Engineer: The target is the alpha subunit of phenylalanyl-tRNA synthetase from Flavobacteriaceae, possibly just one domain of it. The starting design is an 82-residue helical minibinder.

Target: MKKDIEIPKSEGVYIAIVLEYNTEFEFDDWNAYLINDLDTDLEMVFVVTEGYDADRRTSKIRHAMPIVPKKSYAKVELMMEDVFTLNNKFSVSYFAESKLYDKKYIFRQNTINKKALRDIPHMESKGILMK

Starting design: QENLLRYYYNPDGNNPSEKILESRLKMLEEWIADAKEEIKTNKANAKKHRKYLADHEKFYAIIKKAKELVKAEKKKKKKKKQ

What is the site like?

Analyst: It spans several strands and neighboring loops. The target's Met44, Phe46, Pro66 and Phe95 offer nonpolar surface, with Glu43, Arg62 and Ser93 among the polar residues. Every structure and binding outcome here is computed, and nothing is measured.

Engineer: What does Leu28Lys do, in the binder's second helix?

Analyst: It is predicted to impair binding. Leu28 rests against the target's Phe46, while the mutant has no reliable placement. A charged side chain probably suits that aromatic surface poorly.

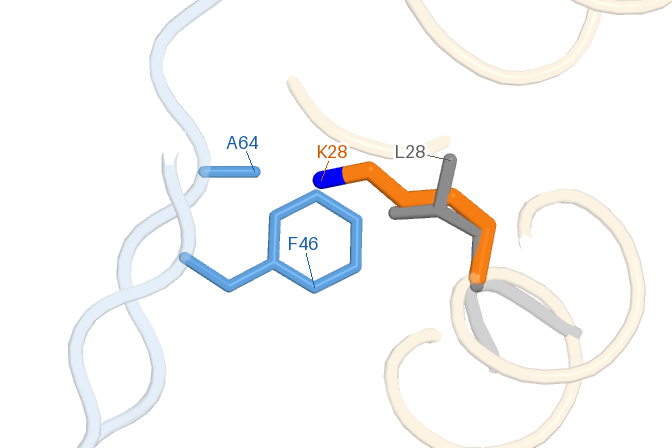
Leu28Lys is overlaid on the earlier pose near Phe46 and Ala64, with the old side chain gray, the new one orange and target residues blue. Dashes in these pictures mark polar contacts in a single prediction; only those that persist from model to model count as bonds in the text.

Engineer: And Leu4Phe, in the first helix?

Analyst: Predicted affinity is about unchanged. The ring keeps leucine's contact with the target's Pro66 and also reaches Ile67, without evident benefit. Leu4 stays.

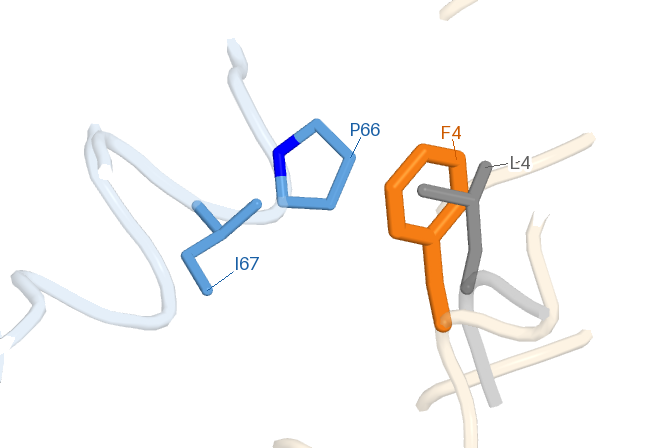
Leu4Phe is shown with target Pro66 and Ile67.

Engineer: How does Asn14Gln/Met27Leu/Leu28Ile/Glu38Lys fare?

Analyst: This mutant is expected to be a weaker binder. Beforehand, Met27 and Leu28 lie on the target's Phe46, Asn14 grazes Ser98, and Glu38 has no steady partner. Afterward the pose is uncertain, and no single substitution can be blamed.

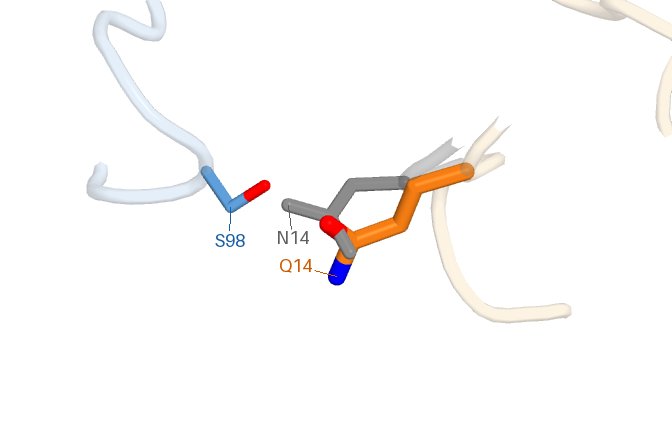
Asn14Gln is shown with target Ser98.

Engineer: What about Leu21Val, in the second helix?

Analyst: It is computed to be unfavorable. Leu21 meets the target's Met44, and the shorter valine may not reach, though the mutant's placement is too doubtful to tell.

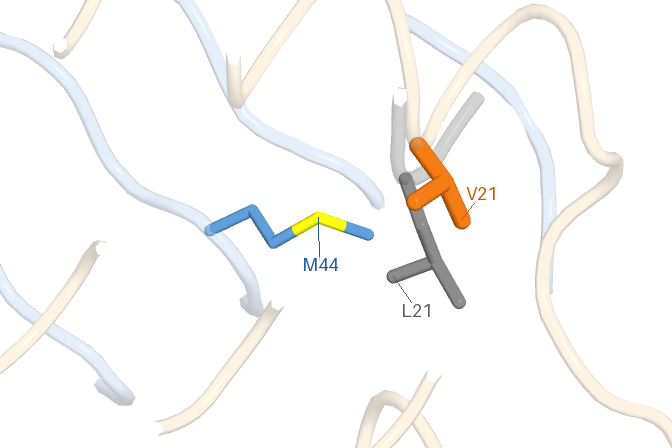
Leu21Val is overlaid on the earlier pose beside target Met44.

Engineer: And Met27Ile?

Analyst: Predicted affinity rises, making this the incumbent, the design that subsequent mutants build on and are compared with. Both side chains touch the target's Phe46, so contacts don't explain the gain. The less flexible isoleucine may lose less freedom on binding.

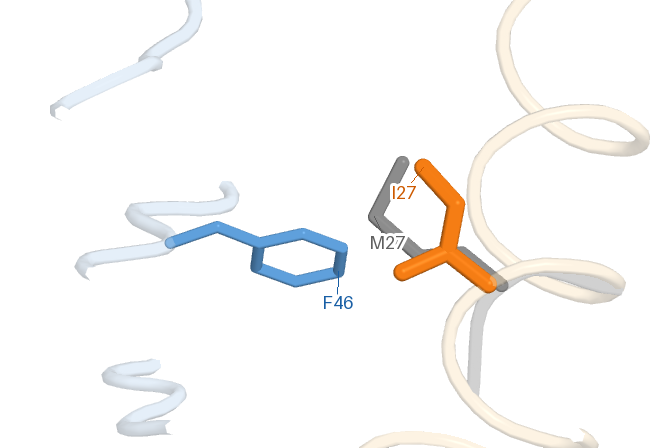
Met27Ile is shown with target Phe46.

Engineer: What comes of Ile63Thr, in the third helix?

Analyst: Predicted affinity falls sharply. Ile63 sits against the target's Met44, and the mutant cannot be placed with confidence. Threonine is smaller and more polar, which may weaken packing in this particular background.

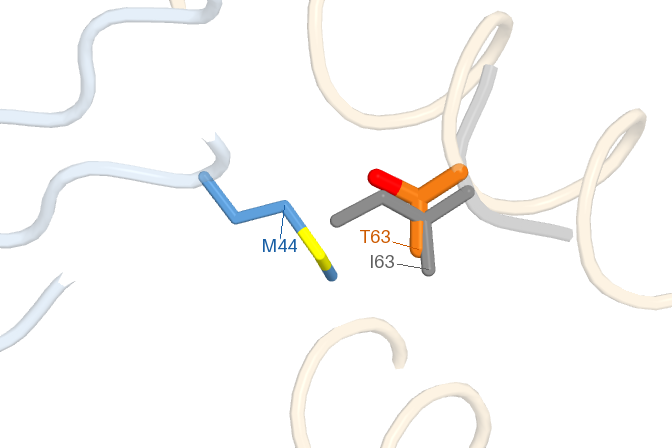
Ile63Thr is shown with target Met44.

Engineer: And Phe59Val, in the same helix?

Analyst: The mutant is expected to be a much stronger binder and becomes the incumbent. Valine keeps the target's Ala64, Met65 and Pro66 but gives up Met44 and Phe46, and the binder's Pro16 also leaves Met44. Since contacts shrink, the ring may have been crowding the interface.

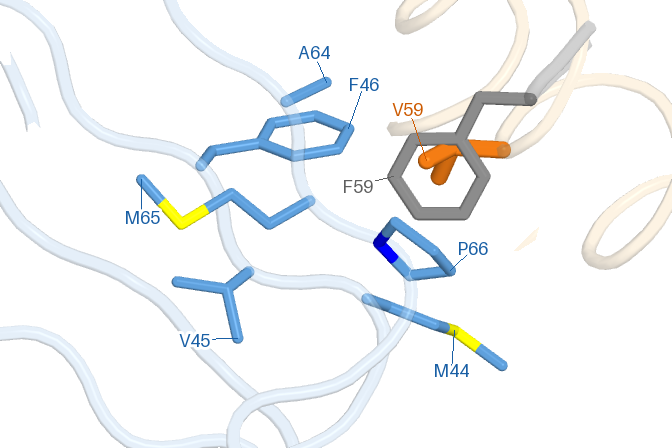
Phe59Val is shown among target Met44, Phe46, Ala64, Met65 and Pro66.

Engineer: How about Asn14Glu, in the binder's first loop?

Analyst: It is predicted to improve binding and is carried forward. A glancing contact with the target's Ser98 becomes a hydrogen bond. That bond uses the binder's backbone, so it does not establish a need for glutamate's charge.

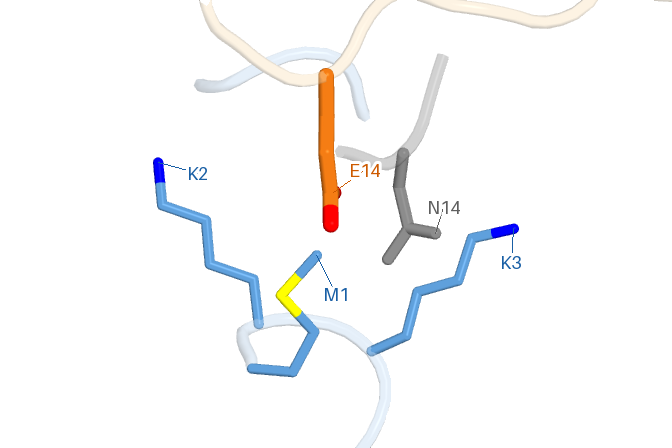
Asn14Glu is shown with target Met1, Lys2 and Lys3.

Engineer: What does Asp34Glu do, in the second helix?

Analyst: It is computed to be roughly neutral. Either acid forms a salt bridge with the target's Arg62, and the longer glutamate adds some packing there to no clear advantage. Asp34 remains.

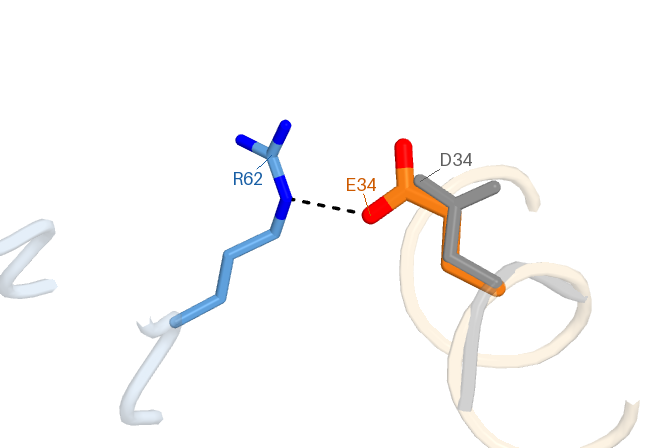
Asp34Glu is shown with target Arg62.

Engineer: And Asp55Trp, in the third helix?

Analyst: It is predicted to impair binding severely. Asp55 only brushes the target's Ala64, and tryptophan leaves no dependable pose. There may be too little room for its rings.

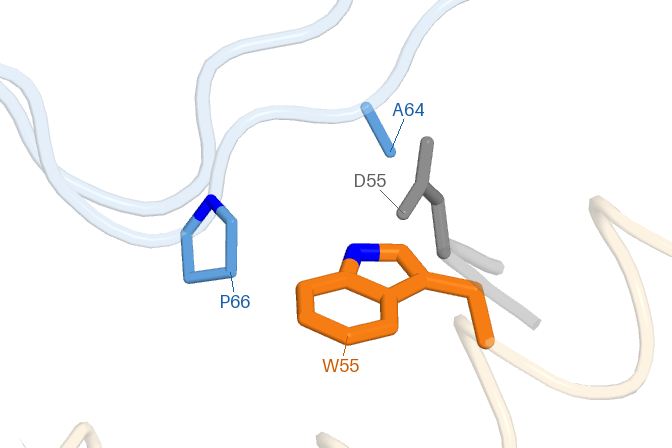
Asp55Trp is shown with target Ala64 and Pro66.

Engineer: What about Ile20Glu, in the second helix?

Analyst: This mutant is expected to be a far weaker binder. Ile20 leans on the target's Phe95, while the mutant's position is unresolved. Shielding a carboxylate from water against that ring is probably costly.

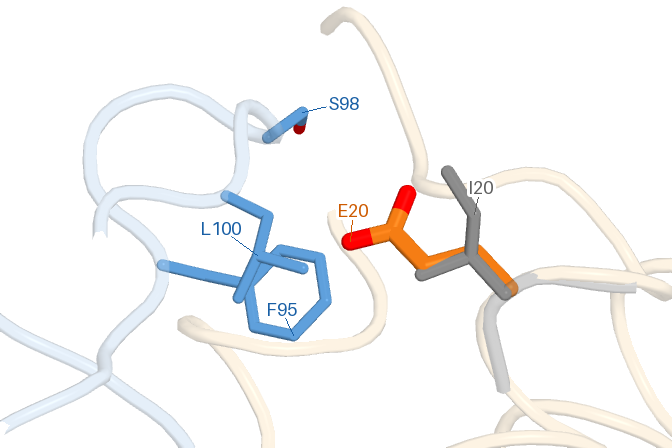
Ile20Glu is overlaid on the earlier pose near target Phe95, Ser98 and Leu100.

Engineer: How does Leu4Tyr/Asn15Gln/Ile20Leu/His56Asp compare?

Analyst: Predicted affinity falls steeply. Tyr4 adds the target's Ile67 to Pro66, Gln15 still skims Ser98, and Leu20 retains Phe95. Position 56 trades packing on the target's Arg62 and His63 for a hydrogen bond to Ala64's backbone. The binder's Trp31 gains His63, and its Pro16 loses Ser98. These shifts identify no single cause.

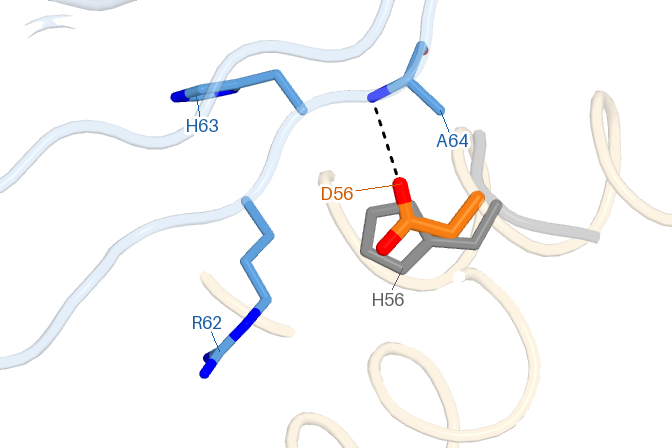
His56Asp is shown with target Arg62, His63 and Ala64.

Engineer: And Leu28Ile alone?

Analyst: Predicted binding hardly changes, so Leu28 stays. Isoleucine also covers the target's Phe46, suggesting that either nonpolar shape serves. Elsewhere, gains such as binder Lys58 touching target Pro66 may offset losses, including hydrogen bonds from binder Tyr8 and Arg24 to the target's Met44 backbone.

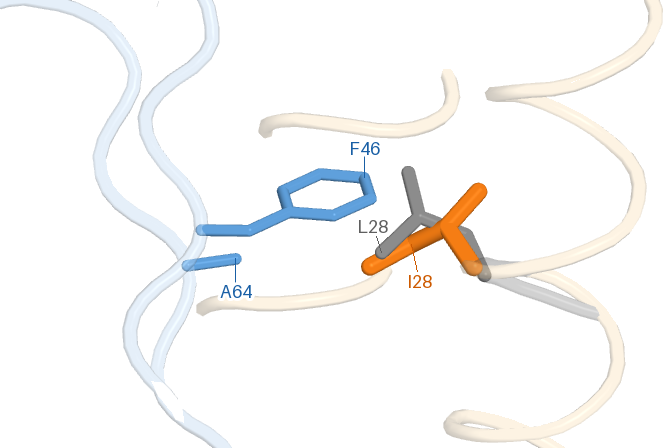
Leu28Ile is shown with target Phe46 and Ala64.

Engineer: What happens with Arg24Trp/Ile27Leu/His56Tyr/Val59Tyr?

Analyst: The combination is computed to be highly unfavorable, with no trustworthy pose. Arg24 hydrogen-bonds to the target's Ser93 and Met44 backbone while lying against Phe46 and Phe95, a role tryptophan is unlikely to fill. Tyr59 may also restore crowding, but neither effect is separable from the changes at 27 and 56.

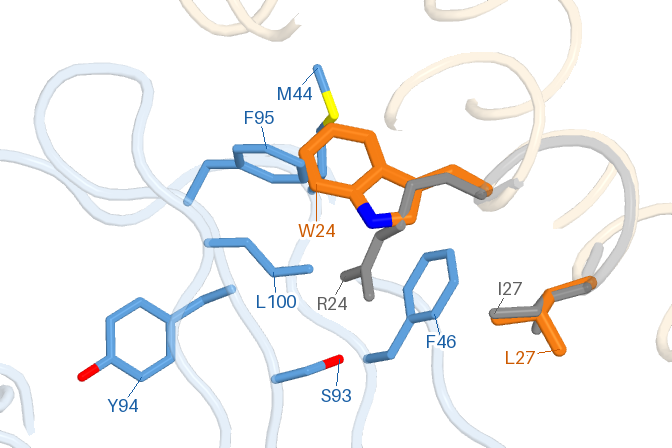
Arg24Trp and Ile27Leu are overlaid on the earlier pose near target Met44, Phe46, Ser93 and Phe95.

Engineer: And Leu21Asp?

Analyst: Predicted affinity falls a long way. Leucine's contact with the target's Met44 gives way to an uncertain pose. Together with the valine result, this suggests that the position needs both reach and nonpolar character.

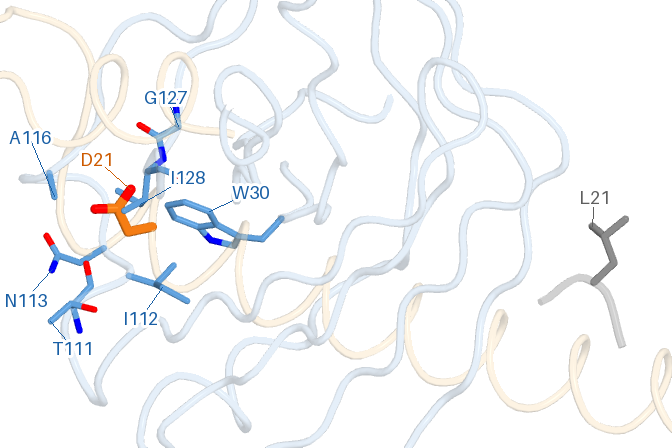
Leu21Asp is overlaid on the earlier pose, with target Trp30, Thr111, Ile112 and Asn113 among the residues drawn.

Engineer: How about Tyr7Val/Ile27Leu/Leu28Ile/Val59Gln?

Analyst: It is expected to be a much weaker binder and has no convincing placement. In the incumbent, Tyr7 touches the target's Glu43 and Ile67, Ile27 and Leu28 cover Phe46, and Val59 meets Ala64 through Pro66. Leu28Ile is tolerated alone, so suspicion falls on the others or on their combination.

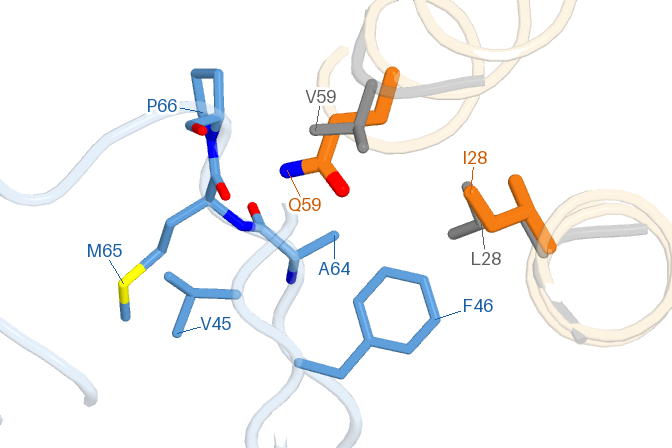
Val59Gln and Leu28Ile are overlaid on the earlier pose near target Phe46, Ala64, Met65 and Pro66.

Engineer: And Leu5Gly/Asn10Lys/Ile63Thr/Ala66Val?

Analyst: This set is predicted to improve binding and joins the incumbent. Lys10 forms a salt bridge with the target's Glu43, where asparagine had no steady contact. Thr63 keeps Met44, and positions 5 and 66 still have no regular target partner. The binder's Arg24, Lys58 and Val59 gain contacts, while Leu4, Tyr7 and Tyr8 lose some. The bridge may help, but nothing isolates it. Ile63Thr, so costly alone earlier, evidently depends on context.

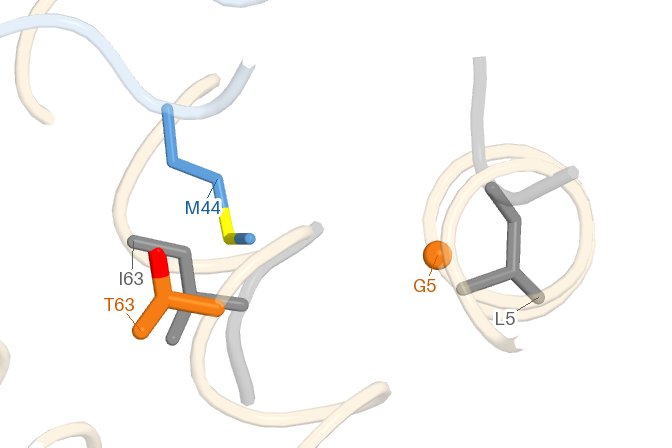
Ile63Thr and Leu5Gly are shown with target Met44.

Engineer: What does Trp31Tyr do, in the second helix?

Analyst: It is computed to make little difference, and Trp31 is retained. Tyrosine holds the target's Phe46 and Arg62 but loses Val48, while the binder's His56 picks up target His63. The smaller aromatic seems sufficient.

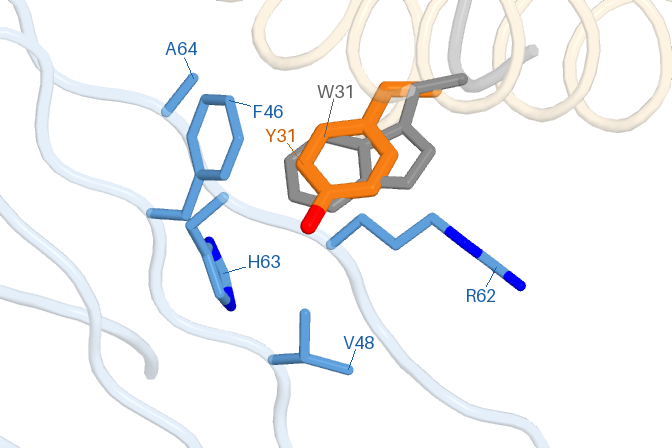
Trp31Tyr is shown with target Phe46, Val48 and Arg62.

Engineer: And the reversal, Glu14Asn?

Analyst: Predicted affinity stays about level, so Glu14 remains. Asparagine now makes the same backbone hydrogen bond to the target's Ser98, suggesting that the loop no longer needs glutamate to sit this way.

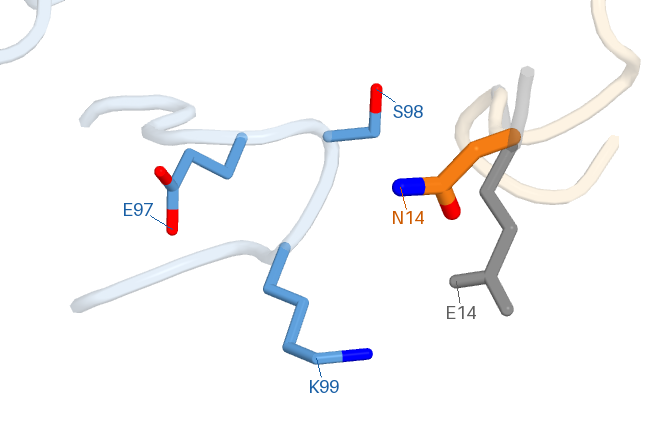
Glu14Asn is shown with target Glu97, Ser98 and Lys99.

Engineer: Which design comes out best overall?

Analyst: The one carrying Leu5Gly/Asn10Lys/Asn14Glu/Met27Ile/Phe59Val/Ile63Thr/Ala66Val. It is expected to be a far stronger binder than the start, and its interface is modelled with confidence.

Final design: QENLGRYYYKPDGENPSEKILESRLKILEEWIADAKEEIKTNKANAKKHRKYLADHEKVYAITKKVKELVKAEKKKKKKKKQ

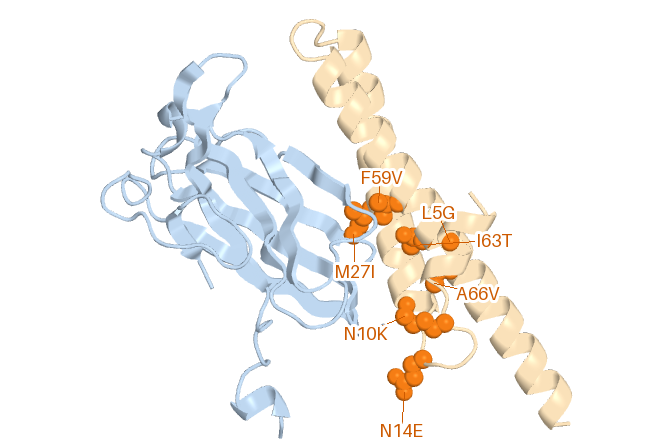
The final complex shows the target in pale blue and the binder in pale orange, with side chains that differ from the start as orange spheres.

Engineer: So what does this target want from a binder?

Analyst: The predictions favor a nonpolar second-helix face over the target's aromatics. Ile20 and Leu21 meet Phe95 in the final model, while Phe46 takes isoleucine at binder position 27, leucine or isoleucine at 28, and tryptophan or tyrosine at 31. On the third helix, they favor compact valine at 59 against the target's Met44 and Ala64 through Pro66.

The modelled polar contacts come from binder Arg24 to target Ser93 and the Met44 backbone, an acid at 34 to Arg62, Lys10 to Glu43, and the backbone at 14 to Ser98. The individual worth of these bonds is less certain.

The predictions disfavor lysine at 28, acids at 20 or 21, a shorter side chain at 21, and bulky rings at 55 or 59. Threonine at 63 calls for caution outside the final combination, and extra contacts alone do not assure higher predicted affinity.